# A minibinder on the helix and strand surface of an Rrf2 regulator

The binder covers a patch of an Rrf2 family transcriptional regulator from Pseudomonadota where a helix lies beside short strands and their connecting loop. Methionines and valines give the patch a nonpolar centre, with lysines, an arginine and other polar groups around it.

Target sequence: MQLMVSTDIALRTLIYLGQKNATATIQEVATACNISKTHLMKVVMTLVGANLLVSERGRNGGVRLALEPRDLSIGTVVRLMENNLALVVCMKGDAPTDSCPLLPRCRLKGVFSQAQDAFLASLDQSSLADLLA

The starting design is a helical minibinder of 76 residues: GLSVEDYANLARAFAENDGDIEAGRAQAYRMYPEDKKDIDAFFDFMKELDKEIDADVDLFGLIALQEFLDKLRRNQ

The two are predicted to dock like this:
Amino acid sequence: MQLMVSTDIALRTLIYLGQKNATATIQEVATACNISKTHLMKVVMTLVGANLLVSERGRNGGVRLALEPRDLSIGTVVRLMENNLALVVCMKGDAPTDSCPLLPRCRLKGVFSQAQDAFLASLDQSSLADLLA
Amino acid sequence: GLSVEDYANLARAFAENDGDIEAGRAQAYRMYPEDKKDIDAFFDFMKELDKEIDADVDLFGLIALQEFLDKLRRNQ
């Protein structure tokens, strides 16, 4: 199981900004984290839209953390960046529900939904601050 | 209506079109053909904001996204 590249980029960006503890330009983040500017912009726009980053005007404007690192769980970031964590096909949002021959008595979806919940709950035990040590 | 993620995608369409607001709007119409009113609200906001600030394409897109969403939240 592997998280999306965008999730990795998001975590690296948040760690860098947490370590800096100040506003950084997009070029600065891209250079420091060795990320293409194009991929970084996609991720940063998602993070700004979700209020995890704030943008600031001015010549040295850019982005900074919108909340304290201790208040941002890793589970929150993964939930935001992973638009589909379905472990089996029937958990996917576009999965055909009426065509599955095992419904309605199949327990496969329930078992894997519980595993997904446990995975996210485990990540909720860690904050961005825990990554900044 | 458009979600927060959809508005982030609109800001990305602007950036992908090298900061051309009307090209970004045209791309947004193709991405969300049922949501022209919401698209126009966002891109009209960008046009007004462009009169007030001078920032590179990337920073402008981020400021516009943040300020538009803040405006939406205050109007609820």

All structures here are computed, and all binding effects are predicted from them rather than measured. Each candidate makes one change to the parent, the best design so far.

## E52D

Binder E52, in helix 3, only grazes target R57. After E52D, the binder is predicted to bind about as before. The shorter aspartate has no steady contact, and binder L62 loses a backbone hydrogen bond to target S55. Neither contact seems essential, and the parent stays.

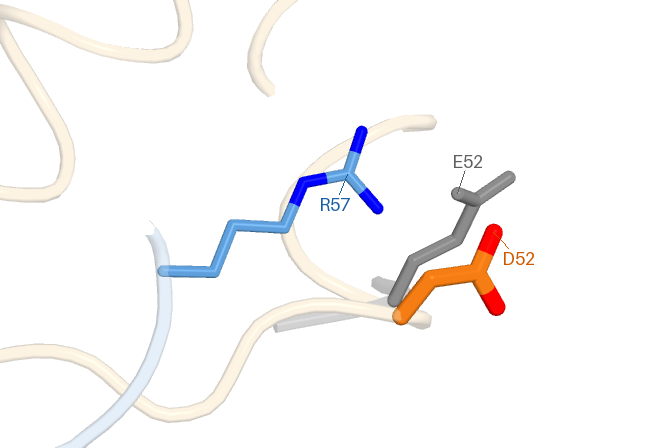
E52D beside target R57, with the old side chain gray, the new one orange and target residues blue. Each close-up shows one of several predicted models, with close polar atoms joined by dashes; the text follows the consensus of the predictions, so the two can differ.

## E67V

In helix 4, binder E67 forms a salt bridge with target R57. The E67V variant, modelled with the target, is seemingly a weaker binder. Its placement is uncertain, but valine cannot pair with a positive charge, which may explain the loss.

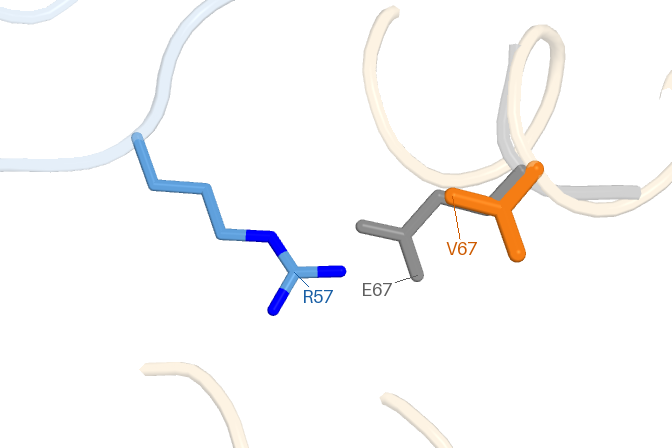
E67V beside target R57.

## I53Y

Binder I53, in a loop, rests against target R57. I53Y is predicted to leave the binder no more or less sticky. Tyrosine keeps that contact, while binder I63 gains contacts with target S55 and E56. The position apparently accepts either bulky side chain, and the change is not kept.

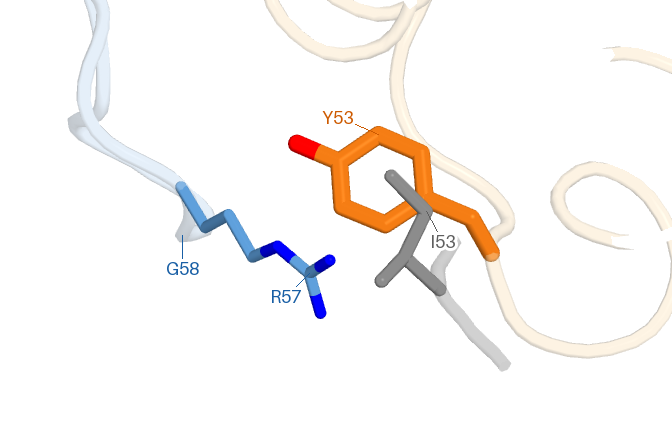
I53Y with target R57 and G58.

## L65A

Binder L65, in helix 4, lies against target M45. With L65A, predicted binding deteriorates sharply versus the parent. No reliable arrangement emerges, but alanine is probably too short to cover the methionine.

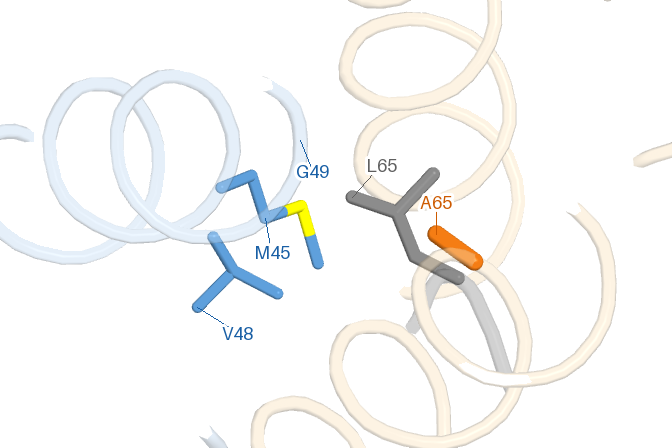
L65A, overlaid on the parent's pose, with target M45, V48 and G49.

## Q66F

Binder Q66, in helix 4, touches target strand residues V54 and S55 and hydrogen bonds to both the backbone and side chain of S55. The computed verdict on Q66F is much worse binding. The model cannot place the variant securely. Phenylalanine has no way to replace the amide's hydrogen bonds, a likely cause.

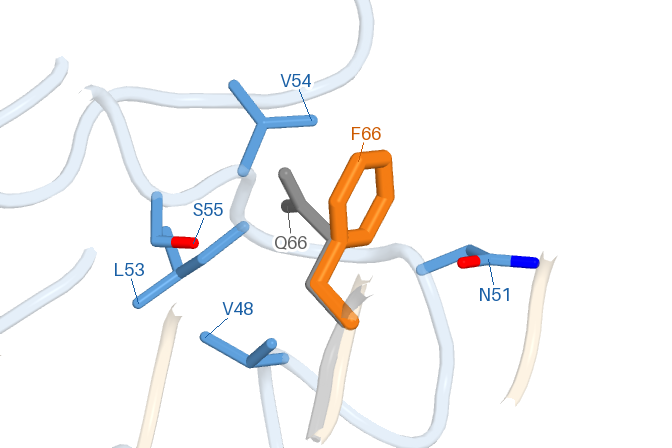
Q66F, overlaid on the parent's pose, with target V48, V54 and S55.

## L62M

Binder L62, in helix 4, nestles among target I26, M41, V44, M45 and V48, and its backbone hydrogen bonds to target S55. After L62M, the binder is expected to bind far more loosely. Its geometry is unresolved. Since methionine is also nonpolar, the pocket seems to select for leucine's branched shape.

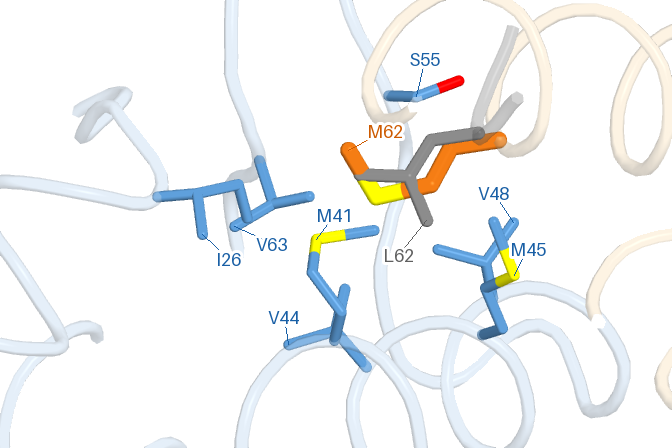
L62M among target I26, M41, V44, M45 and V48.

## L62R

Arginine now replaces the same pocket-filling leucine. Modelled with the target, the L62R variant appears to be a far weaker binder. It has no dependable placement, and burying a long, charged side chain among nonpolar groups would presumably be costly.

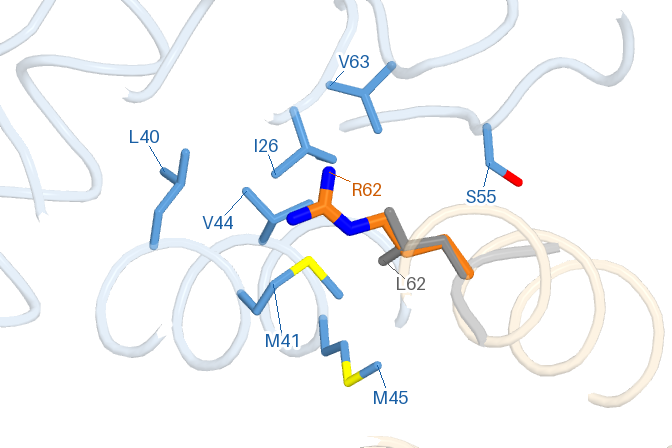
L62R, overlaid on the parent's pose, with target I26, M41, V44 and M45.

## E52Q

Binder E52, at the fringe of target R57, becomes a neutral amide. E52Q is expected to leave the binder about as sticky as the parent. Glutamine makes no lasting contact, and the backbone bond from binder L62 to target S55 again disappears. Charge at position 52 seems to matter little in this parent, which is retained.

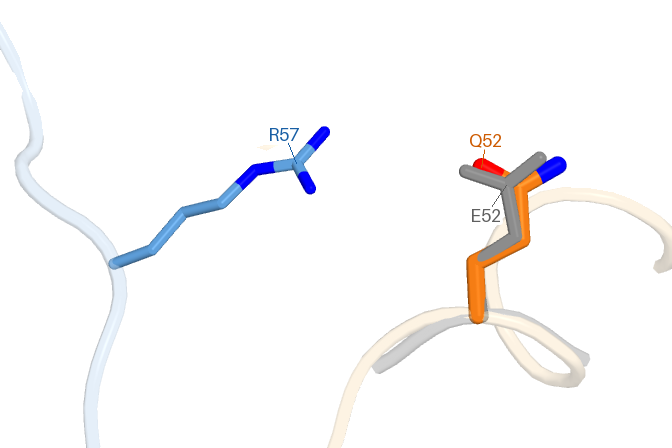
E52Q beside target R57.

## Q66K

Lysine replaces binder Q66, the hydrogen bonding partner of target S55. Predicted binding falls steeply against the parent. The new contacts are uncertain, but lysine's side chain can only donate hydrogen bonds, whereas an amide also accepts them, and the strand may need both.

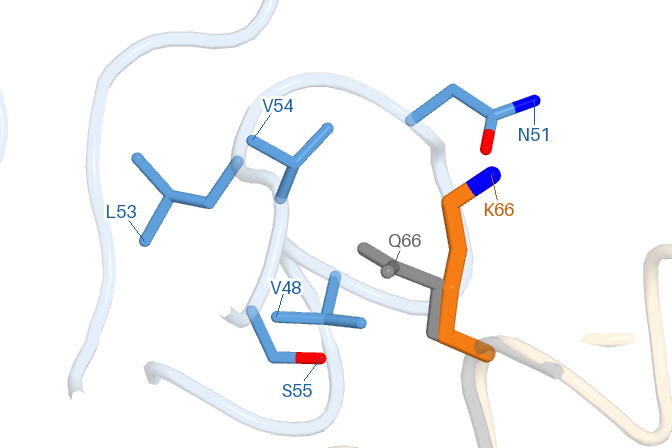
Q66K with target V48, V54 and S55.

## A8Q

Binder A8, in helix 1, just brushes target M45 and T46. For A8Q, the predicted verdict is greatly worsened binding. The model settles on no clear complex. Glutamine may be too long or too polar for the space against the target helix.

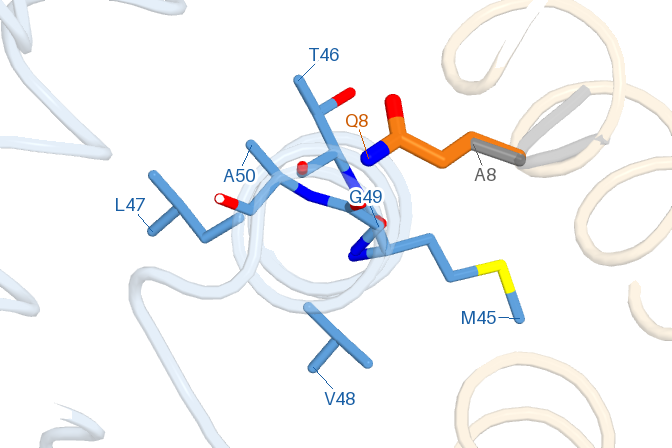
A8Q, overlaid on the parent's pose, with target M45, T46 and G49.

## R73Q

Binder R73, in helix 4, hydrogen bonds to target loop residue N51. After R73Q, the binder is predicted to bind more loosely. Its position is in doubt, though the shorter glutamine plausibly fails to reach the loop.

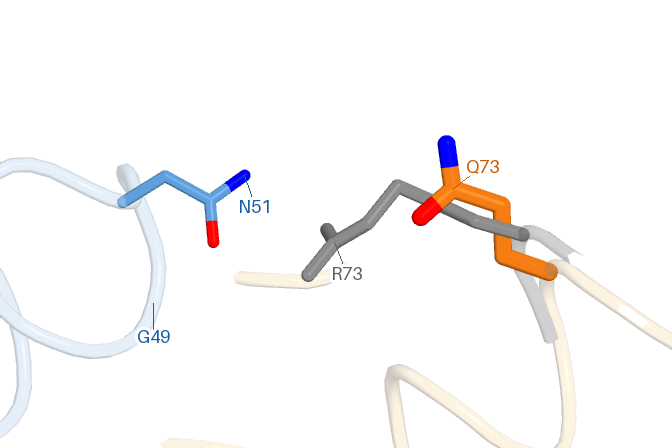
R73Q with target G49 and N51.

## L62H

Histidine takes the place of binder L62 in the pocket lined by target methionines and valines. The modelled variant is seemingly a much weaker binder. No trustworthy fit results, and a flat, polar ring probably matches neither the shape nor the chemistry of the pocket.

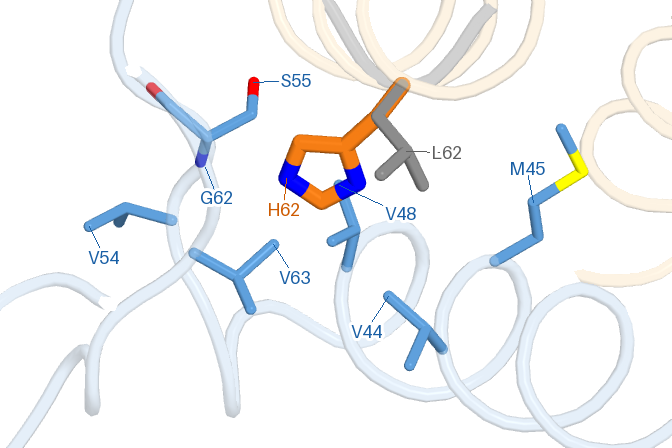
L62H, overlaid on the parent's pose, with target V44, M45, V48 and S55.

## A8V

Binder A8, which scarcely reaches target M45 and T46, becomes valine. A8V is predicted to render the binder far stickier. Valine presses against both residues, and binder R12 gains hydrogen bonds to target T46 and the backbone of target K42. A compact nonpolar branch seems to fill space that alanine leaves open. This candidate becomes the parent.

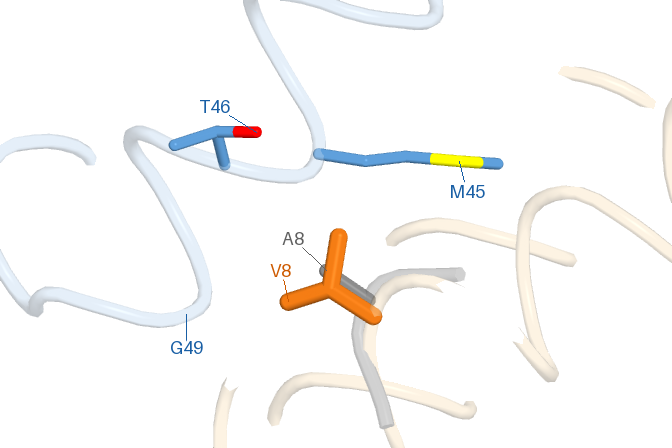
A8V with target M45, T46 and G49.

## A15V

Farther along helix 1, binder A15 makes only glancing contact with target M45. With A15V, predicted binding improves over the parent. Valine now rests on M45, while binder R12 loses its new hydrogen bonds and sits near the like charge of target K42. The added nonpolar contact may outweigh those costs. A15V is carried forward with A8V.

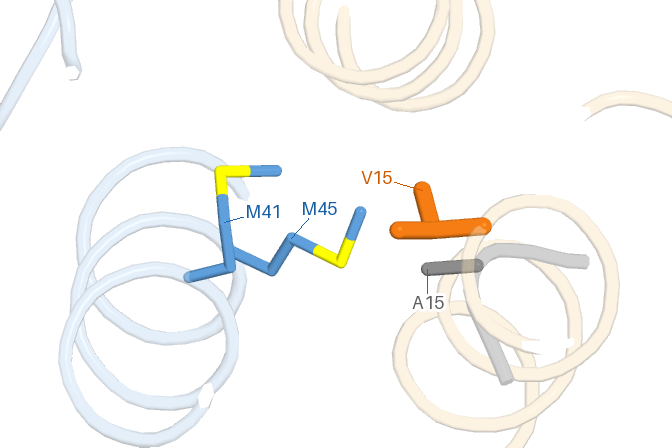
A15V with target M41 and M45.

## V8S

Binder V8 sits against target M45 and T46. The computed verdict on V8S is much poorer binding. The complex is ill defined, but small, polar serine presumably gives up valine's packing. Taken with alanine and glutamine, it suggests that both size and nonpolar character count here.

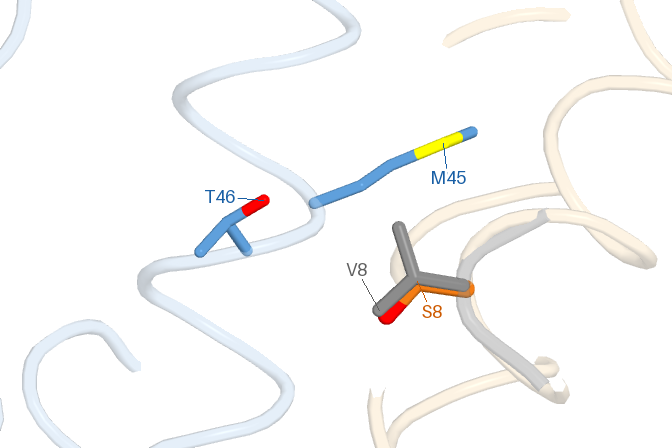
V8S, overlaid on the parent's pose, with target M45 and T46.

## Q66W

In this parent, binder Q66 touches target V48, V54 and S55 and still hydrogen bonds to S55. After Q66W, the binder is expected to bind far more loosely. It cannot be positioned reliably. Like phenylalanine and lysine, tryptophan probably fails to reproduce the amide's pairing with the strand.

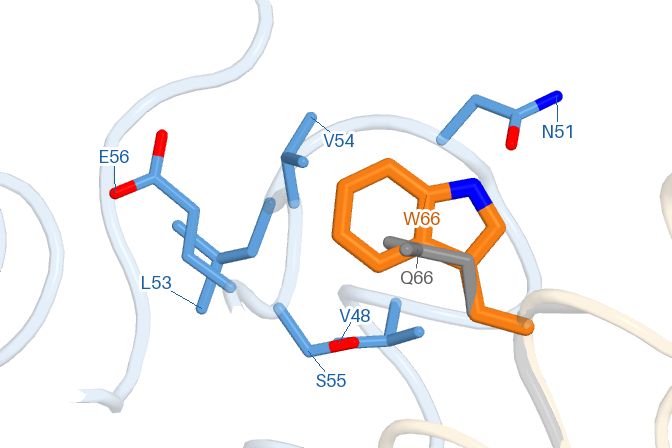
Q66W, overlaid on the parent's pose, with target V48, V54 and S55.

## R73Y

Binder R73 now hydrogen bonds to the backbone of target G49 as well as to target N51. In the modelled complex, the R73Y variant looks like a weaker binder. Tyrosine finds no steady partner, and binder L69 loses contact with G49. A new salt bridge from binder E52 to target R57 apparently does not compensate.

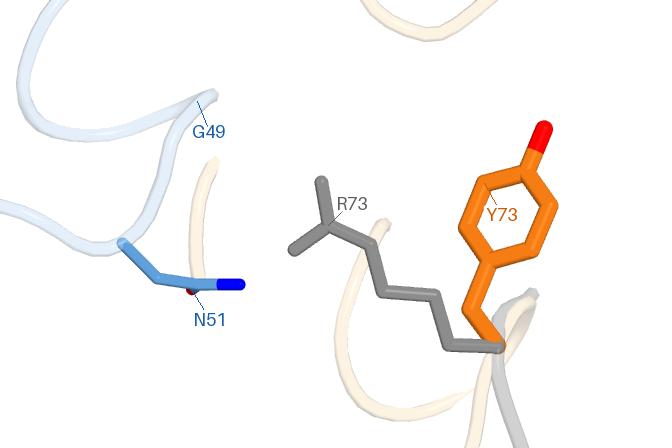
R73Y with target G49 and N51.

## R73F

Phenylalanine replaces the same arginine, the partner of target G49 and N51. R73F is predicted to make the binder less sticky. The ring holds no stable contact, and binder L69 again leaves G49. All three replacements point to a need for arginine's reach and hydrogen bond donors.

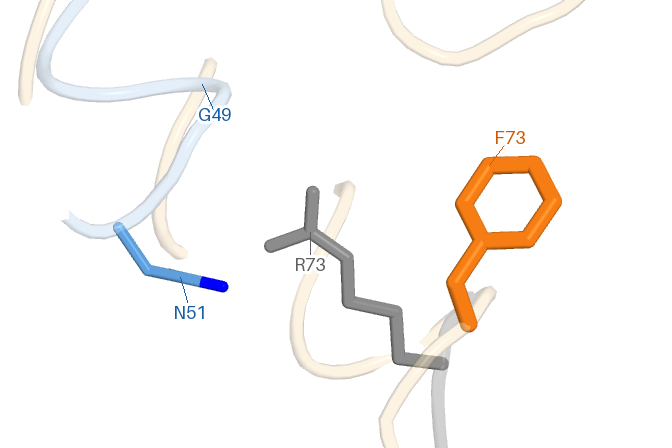
R73F with target G49 and N51.

## R12M

Binder R12, in helix 1, lies against target K42 and M45, its positive charge close to the lysine's. With R12M, computed binding improves over the parent. Methionine contacts target M41, K42 and M45. Binder N9 gains a hydrogen bond to target K42, binder E52 a salt bridge to target R57, and binder L62 a contact with target V48, although binder V15 loses its contact with M45. Relief of charge repulsion and broader nonpolar packing probably both contribute. The change is kept.

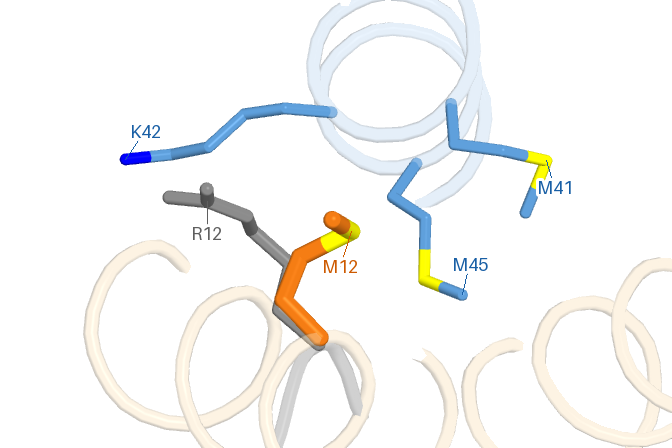
R12M with target M41, K42 and M45.

## The design with A8V, R12M and A15V

The best design overall carries these three changes: GLSVEDYVNLAMAFVENDGDIEAGRAQAYRMYPEDKKDIDAFFDFMKELDKEIDADVDLFGLIALQEFLDKLRRNQ

It is predicted to bind far better than the starting design, and its interface is modelled with confidence.

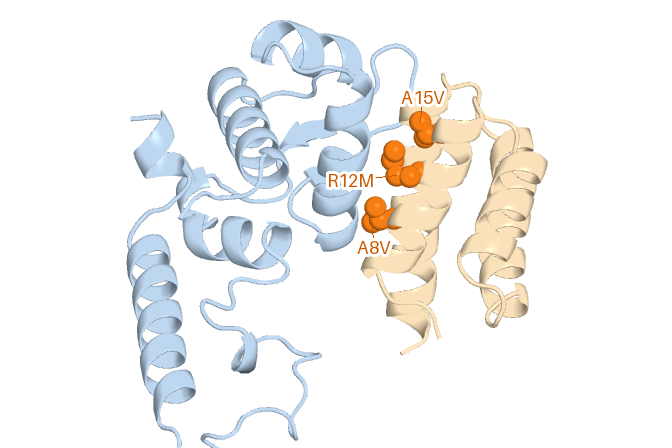
The final complex, with the target pale blue, the binder pale orange and the side chains changed by A8V, R12M and A15V as orange spheres.

## What this target wants from a binder

The predictions favor an interface built on binder helix 4, with leucine at 62 in the nonpolar pocket, leucine at 65 over target M45, and glutamine at 66 to hydrogen bond with target S55. Glutamate at 67, paired with target R57, and arginine at 73, reaching target G49 and N51, give further support.

On binder helix 1, they favor nonpolar side chains around target M45: valine at 8 above all, then methionine at 12 and valine at 15, though the last has no steady contact in the final model. Binder positions 52 and 53 tolerate the changes tried.

The predictions argue against altering the shape or polarity of binder L62, shrinking L65, placing polar side chains at 8, or giving up the hydrogen bonds and salt bridge of Q66, R73 and E67. A positive charge at binder position 12, next to target K42, also appears best avoided.